# Variants of a minibinder against the trp operon repressor

The target was the bacterial trp operon repressor, a TrpR family transcriptional regulator.

Target sequence: MHTNDDYQAELVRHLLAIDSPEAMDQALASLLTPAEYQEISKRLQIFKLLREGVPHRQIAETLGVGIATVSRGSRALTTLPSSWTDHL

Starting binder sequence: MSSEERELLIIRLLRRLVVRFYRIARRLLERNPDASEFVDDVFLEYVRIMDYYARRFRSPRMRRRLQRLQDLYDDLYDELERIARRARRRQ

Predicted structure:
């Protein structure tokens, strides 16, 4: 019997085997709906802008997202490992 | 009172405030969607308050419970934004 943690680990291993931007884009576009892909790409931009100290309202306006979306990003950012946030 | 009991009391108070905010904001935005800037400011203040407590809770169980309230609050605010957009279209 497989768990959601097993499914996630398999997904991560699959993505780590991809070695070009074109193949990675294809993989993400195949696994995600267009809206989902846009959402995660904007989530990365939210993280970058939050780290720069940009106010939540300004982030929402710049990226065309709801202010609650920025709030979710801010909360998620506090749970990420420092090794990840150092590359932003 | 134990630390966990105090943390639960804080969560219950915050939940009551969140529900009251939602009810008031919903009525305000249905009648006057231009109030959205003010409503955004109040939303962000409560986000700051809940973030303050999330960093200070000692019980992992209570921290997870607070996070569920934070998630609910964000979902409710998405609804408020939809209400405001719909009200603007009726202008």
């Amino acid at each position: 019997m497989h768990t959601n943690d097993d499914y996630q680990a398999e997904l991560v291993r699959h993505l780590l085997a991809i070695d070009s931007p074109e193949a990675m884009d294809q993989a993400l576009a195949s696994l995600l709906t267009p809206a989902e892909y846009q959402e995660i790409s904007k989530r990365l931009q939210i993280f970058k802008l939050l780290r720069e100290g940009v106010p939540h309202r300004q982030i929402a306006e710049t990226l065309g997202v709801g202010i609650a979306t920025v709030s979710r990003g801010s909360r998620a950012l506090t749970t990420l490992p420092s090794s990840w946030t150092d590359h932003l | 009172m134990s630390s966990e009991e105090r943390e639960l009391l804080i969560i219950r108070l915050l939940r009551r405030l969140v529900v009251r905010f939602y009810r008031i904001a919903r009525r305000l935005l249905e009648r006057n969607p231009d109030a959205s800037e003010f409503v955004d400011d109040v939303f962000l203040e409560y986000v700051r308050i809940m973030d303050y407590y999330a960093r200070r809770f000692r019980s992992p169980r209570m921290r997870r419970r607070l996070q569920r309230l934070q998630d609910l609050y964000d979902d409710l605010y998405d609804e408020l934004e939809r209400i405001a957009r719909r009200a603007r279209r009726r202008q």

All structures and effects on binding described here were computed from a model of the interface, and none was measured.

1. The binder received phenylalanine in place of Glu37, which grazed target Arg57, and histidine in place of Gln70, which rested against target Arg75. Predicted affinity fell, and the starting design remained the incumbent. His70 hydrogen-bonded to target Ser71 and Arg75, while Phe37 stayed peripheral and binder Asp74 lost touch with target Ala68. These contacts did not clearly explain the decline.

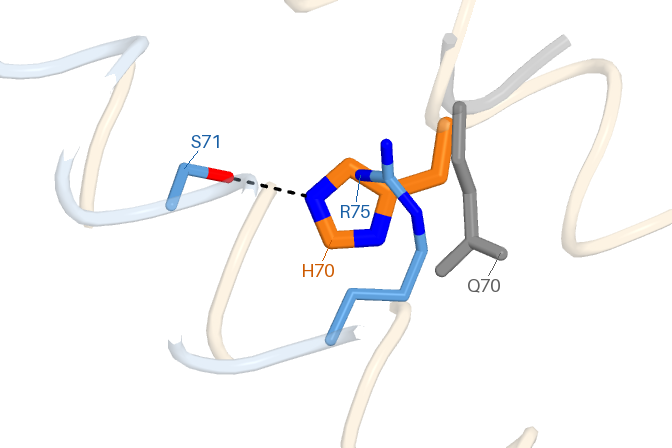
Histidine in place of Gln70 near target Ser71 and Arg75, with the old side chain gray, the new one orange and target residues blue. Each close-up shows one of several predicted models, with close polar atoms joined by dashes; the text counts only contacts that most of the models share.

2. This variant had alanine in place of Leu17, which made no lasting target contact, and glutamine in place of Asp40, which only brushed target Arg57 and Ile67. The modelled interaction got stronger, and both mutations were carried forward. Gln40 lay against both target residues and hydrogen-bonded to Arg57. Its longer reach plausibly helped, although a contribution from Ala17 could not be excluded.

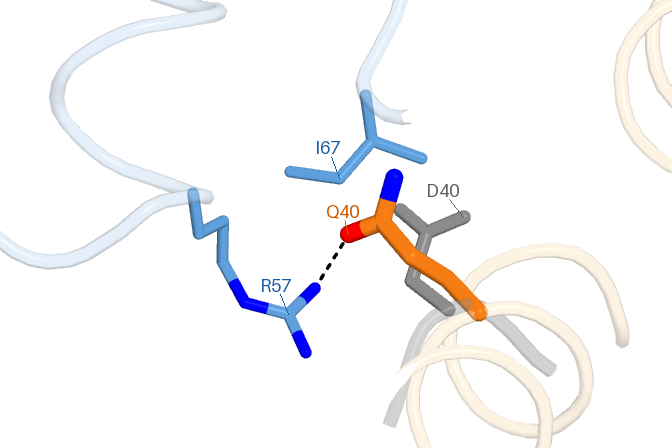
Glutamine in place of Asp40, with target Arg57 and Ile67.

3. Phenylalanine in place of Arg15, outside the interface, was paired with tryptophan in place of Asp74. The aspartate had touched target Ala68, hydrogen-bonded to Ser71 and Arg72, and formed a salt bridge with Arg75. The calculation strongly disfavored the variant and yielded no reliable binding arrangement. Losing such a well-connected carboxylate was the likely cause, though the mutations were not separated here.

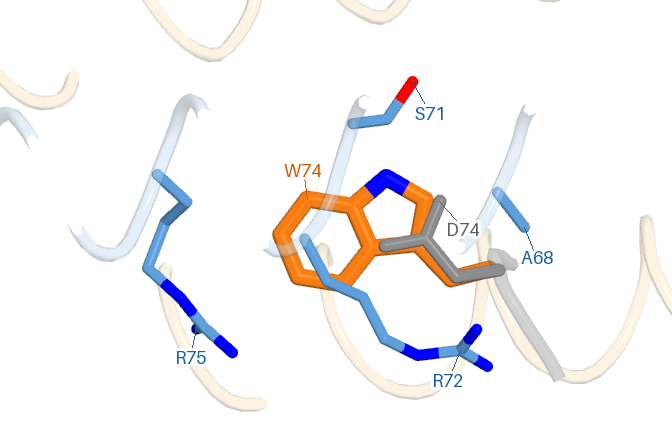
Tryptophan in place of Asp74, with target Ala68, Ser71, Arg72 and Arg75.

4. Aspartate in place of Gln40, the partner of target Arg57 and Ile67, accompanied glutamate in place of Asp78, which formed a salt bridge with target Arg72. The variant was predicted to bind worse. Asp40 retained only the Ile67 contact. Glu78 kept the bridge, but binder Asp74 lost its backbone hydrogen bond with Arg72. Either change could have been responsible.

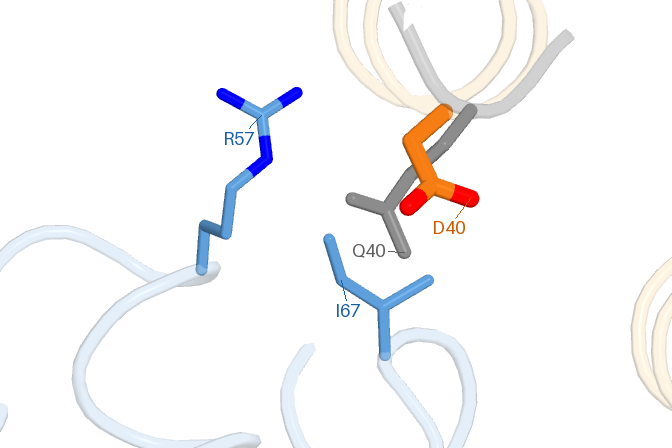
Aspartate in place of Gln40, with target Arg57 and Ile67.

5. Glutamate in place of Gln40 came with tryptophan in place of Asp74, altering the residues that hydrogen-bonded to target Arg57 and paired with target Arg75, respectively. Predicted affinity fell sharply, and the binder could not be placed with confidence. The tryptophan, shared with variant 3, was the more probable cause, leaving the effect of Glu40 unresolved.

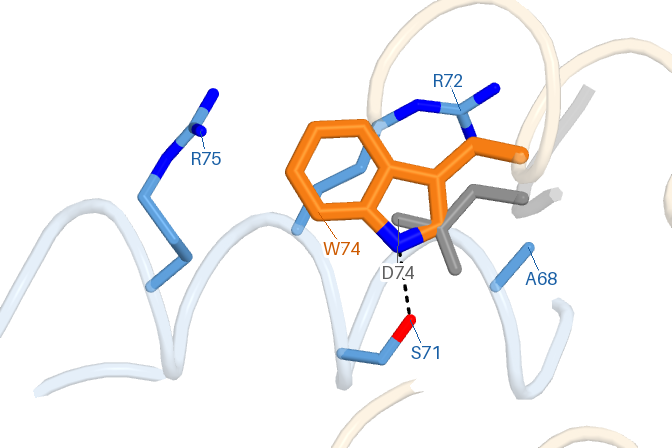
Tryptophan in place of Asp74, beside target Ala68, Ser71, Arg72 and Arg75.

6. The sole mutation was glutamine in place of Asp71, which formed a salt bridge with target Arg75. The modelled interaction got weaker. Gln71 hardly reached the arginine, suggesting that a neutral amide could not replace the attraction between opposite charges.

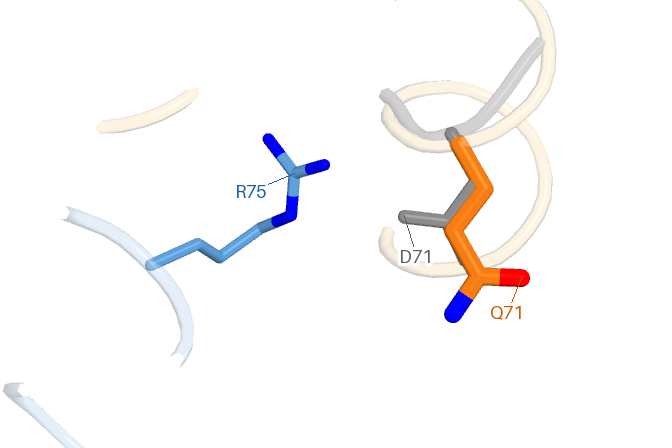
Glutamine in place of Asp71, with target Arg75.

7. Methionine was introduced in place of Tyr77, which lay against target Ile67. Predicted affinity rose, and the variant became the incumbent. Met77 touched both Ile67 and neighboring Ala68, so a flexible nonpolar chain may have fitted this small patch better than a rigid ring. Elsewhere, binder Glu37 gained a backbone hydrogen bond with target Arg57, while binder Asp71 lost its bridge to target Arg75.

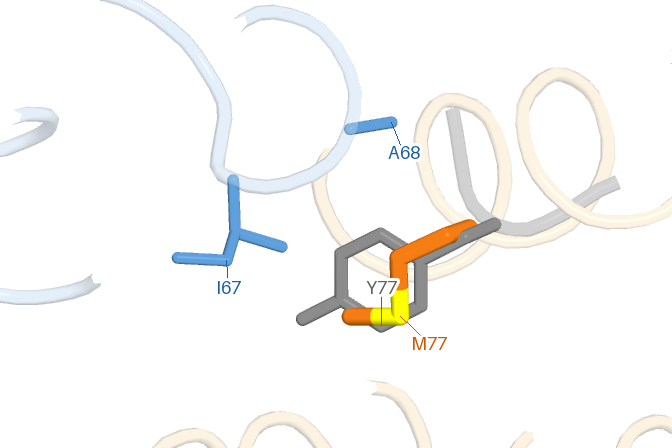
Methionine in place of Tyr77, with target Ile67 and Ala68.

8. Glutamate in place of Leu13, which had no steady target contact, was combined with tyrosine in place of Phe43, whose ring covered target Ile67, Ala68 and Ser71. The calculation favored the pair, and both joined the incumbent. Tyr43 preserved the ring contacts and hydrogen-bonded to Ser71, which lost its bond to binder Asp74. The added hydroxyl offered a plausible explanation, but its effect was not isolated from that of Glu13.

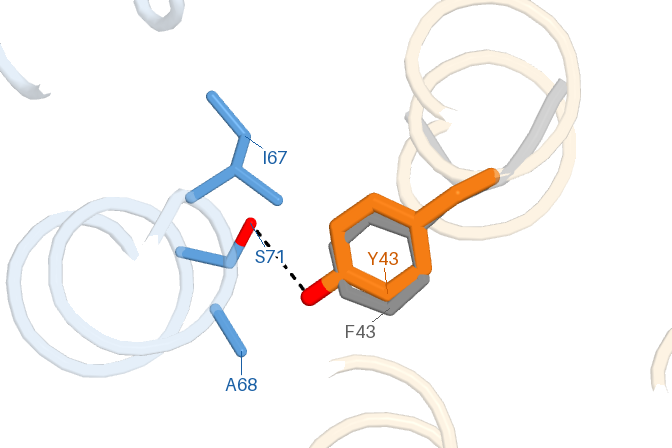
Tyrosine in place of Phe43, with target Ile67, Ala68 and Ser71.

9. Glutamate in place of Asp78, the salt-bridge partner of target Arg72, was tested alone. This variant was predicted to bind worse than the incumbent. The bridge survived, so the contacts gave no clear explanation; the extra methylene perhaps made its geometry less favorable.

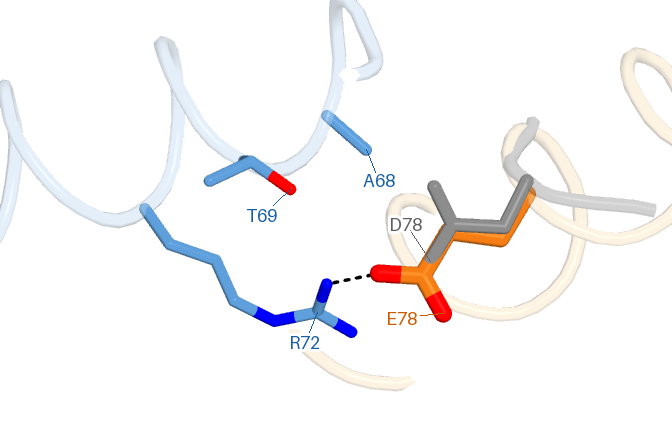
Glutamate in place of Asp78, with target Ala68, Thr69 and Arg72.

10. Tryptophan in place of Asp74 was also tested alone. In the incumbent, the aspartate touched target Ala68 and Arg72 and paired with Arg75. The modelled interaction became much weaker. Trp74 contacted all three, as well as target Ser71, but the salt bridges to Arg75 from binder positions 74 and 51 vanished, although the one from Asp71 returned. Aromatic bulk apparently could not substitute for a compact acid between two arginines.

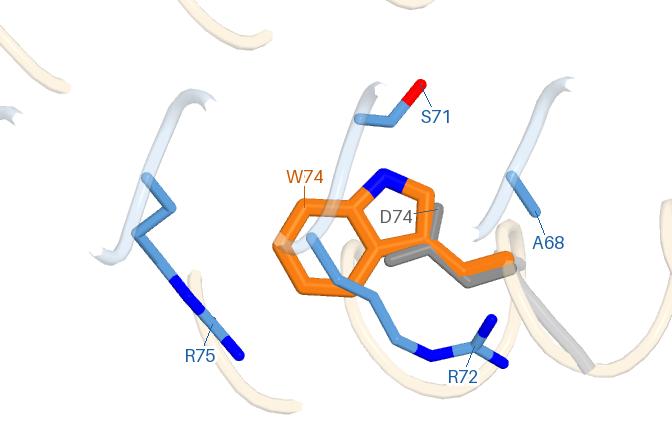
Tryptophan in place of Asp74, among target Ala68, Ser71, Arg72 and Arg75.

11. The next variant carried glutamine in place of Asp78, again changing the acid paired with target Arg72. Predicted affinity fell steeply. Gln78 formed a hydrogen bond where the salt bridge had been. Since the similarly sized glutamate had cost less, negative charge appeared to matter as well as length.

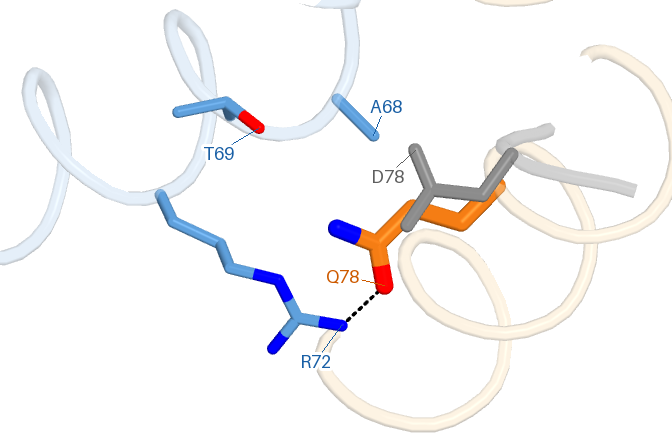
Glutamine in place of Asp78, with target Ala68, Thr69 and Arg72.

12. Aspartate was put in place of binder Gln67, which only skimmed target Arg75. Predicted affinity was essentially unchanged, and the incumbent was kept. Asp67 made no persistent target contact, so its charge was probably too distant to help.

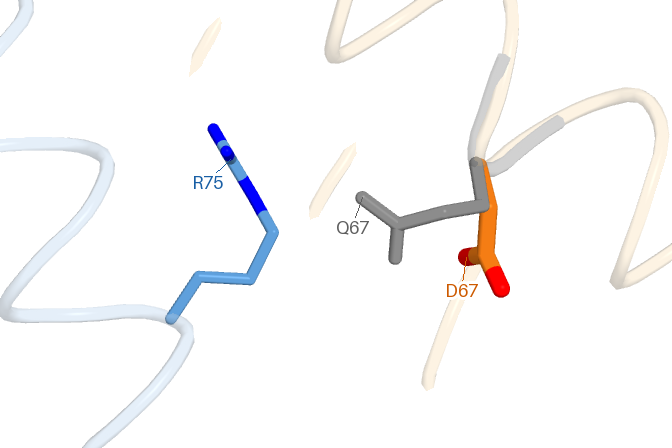
Aspartate in place of binder Gln67, with target Arg75.

13. Leucine in place of Tyr43 was combined with aspartate in place of Leu44. The tyrosine had engaged target Ile67, Ala68 and Ser71, and Leu44 had leaned on target His56 and Ile67. The variant was heavily disfavored by the calculation, and no dependable complex emerged. Removing the ring while putting a charge beside Ile67 probably disrupted the nonpolar center of the interface.

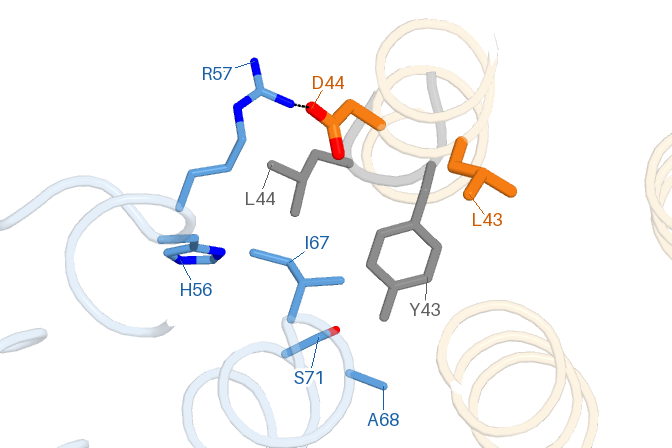
Leucine in place of Tyr43 and aspartate in place of Leu44, with target His56, Arg57, Ile67, Ala68 and Ser71.

14. Histidine in place of Leu44, the neighbor of target His56 and Ile67, came with isoleucine in place of Glu81, which hydrogen-bonded to the Ile67 backbone. This combination was predicted to bind far worse. His44 retained only His56, Ile81 scarcely met target Gly66 and Ile67, and binder Gln40 lost its bond to target Arg57. Releasing both the side chain and backbone of Ile67 likely contributed, with each mutation's share unknown.

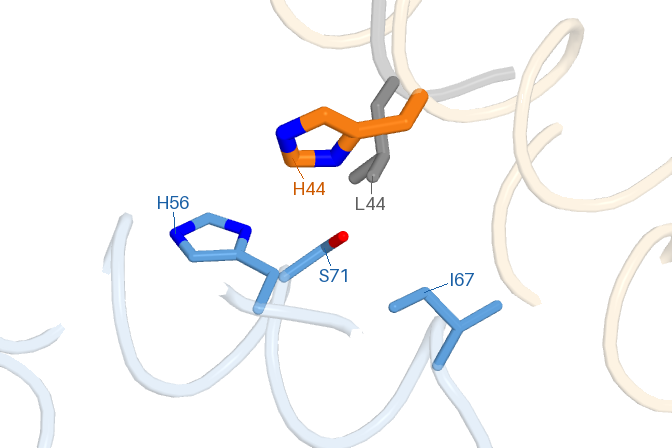
Histidine in place of Leu44, with target His56, Ile67 and Ser71.

15. The binder took tryptophan in place of Tyr43, which hydrogen-bonded to target Ser71, and arginine in place of Asp74, which paired with target Arg75. The modelled interaction got far weaker, and the binder's position was uncertain. Repulsion from target Arg72 and Arg75 was a reasonable explanation, although the larger ring might also have interfered.

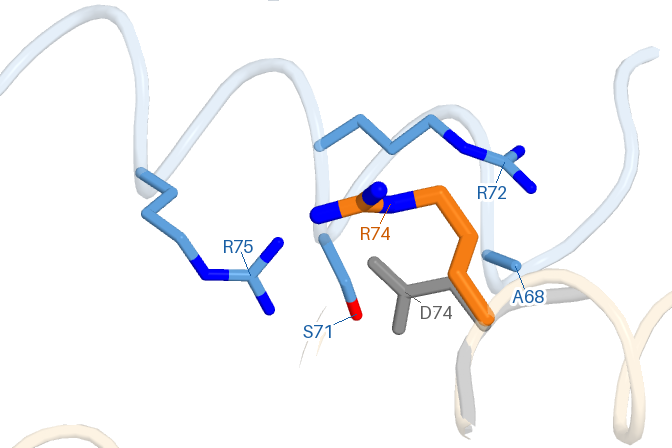
Arginine in place of Asp74, overlaid on the incumbent's pose, with target Ala68, Ser71, Arg72 and Arg75.

16. Valine was tried in place of Asp78, which bridged to target Arg72. Predicted affinity fell. Val78 made only glancing contact with target Ala68, and binder Asp74 picked up a bridge to Arg72. That compensation might explain why losing the charge cost less here than with glutamine.

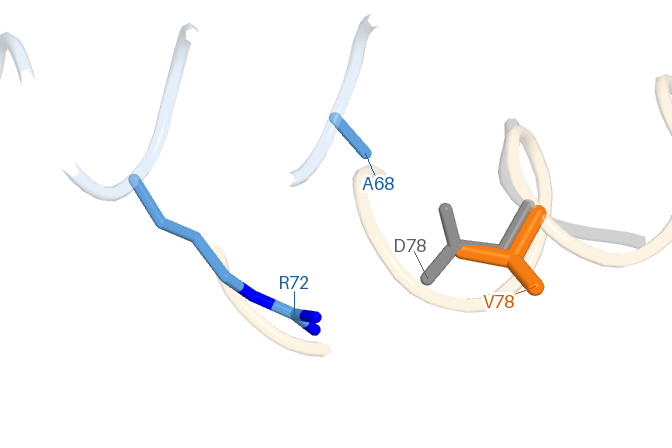
Valine in place of Asp78, with target Ala68 and Arg72.

17. Glutamate was introduced in place of both binder Gln67, at the fringe of target Arg75, and binder Asp78, paired with target Arg72. The calculation disfavored the variant. Glu67 found no steady partner, while Glu78 kept the bridge and touched target Ala68. The result was consistent with the cost of Glu78 alone in variant 9.

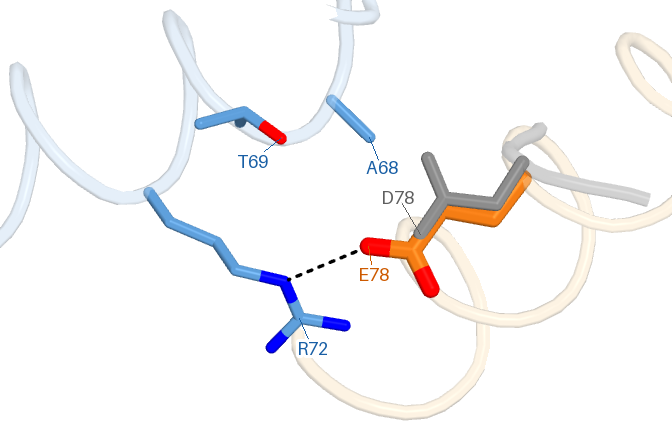
Glutamate in place of Asp78, beside target Ala68, Thr69 and Arg72.

18. This variant had glutamine in place of Asp41, which formed a salt bridge with target Arg57. The modelled interaction stayed about as strong, and the mutation was not retained. Gln41 and binder Leu44 both settled against Arg57, perhaps offsetting the lost charge pair.

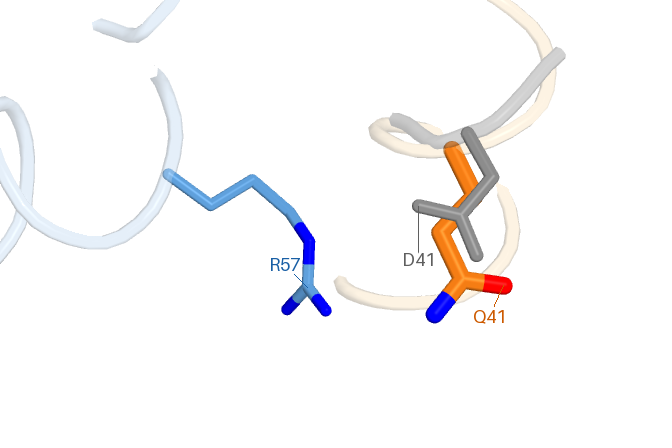
Glutamine in place of Asp41, with target Arg57.

The best design was variant 8, which was predicted to bind far better than the start and differed from it by Glu13, Ala17, Gln40, Tyr43 and Met77.

Final binder sequence: MSSEERELLIIRELRRAVVRFYRIARRLLERNPDASEFVQDVYLEYVRIMDYYARRFRSPRMRRRLQRLQDLYDDLMDELERIARRARRRQ

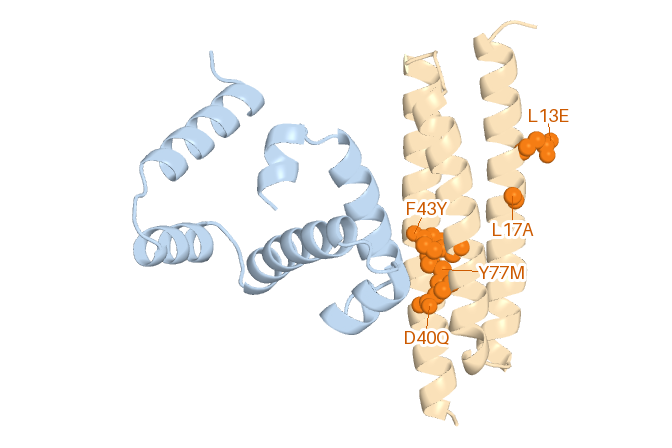
The final complex, with the target pale blue, the binder pale orange and side chains that differ from the start as orange spheres.

The predictions favored a binder that covered target Ile67 and Ala68 with nonpolar groups and met the nearby arginines with acids. On the binder's second helix, this meant leucine at 44, tyrosine at 43 bonding to target Ser71, and glutamine at 40 reaching target Arg57, although all three were judged only through paired mutations. On the third helix, methionine suited position 77, and Glu81 held the backbone of target Ile67.

The clearest predicted preferences were for aspartate at binder positions 74 and 78, facing target Arg75 and Arg72, whereas positions 41 and 67 each tolerated a polar replacement. The changes to avoid, according to the calculation, were bulky or positive residues at 74, longer or uncharged ones at 78, and combinations that loosened the hold on target Ile67.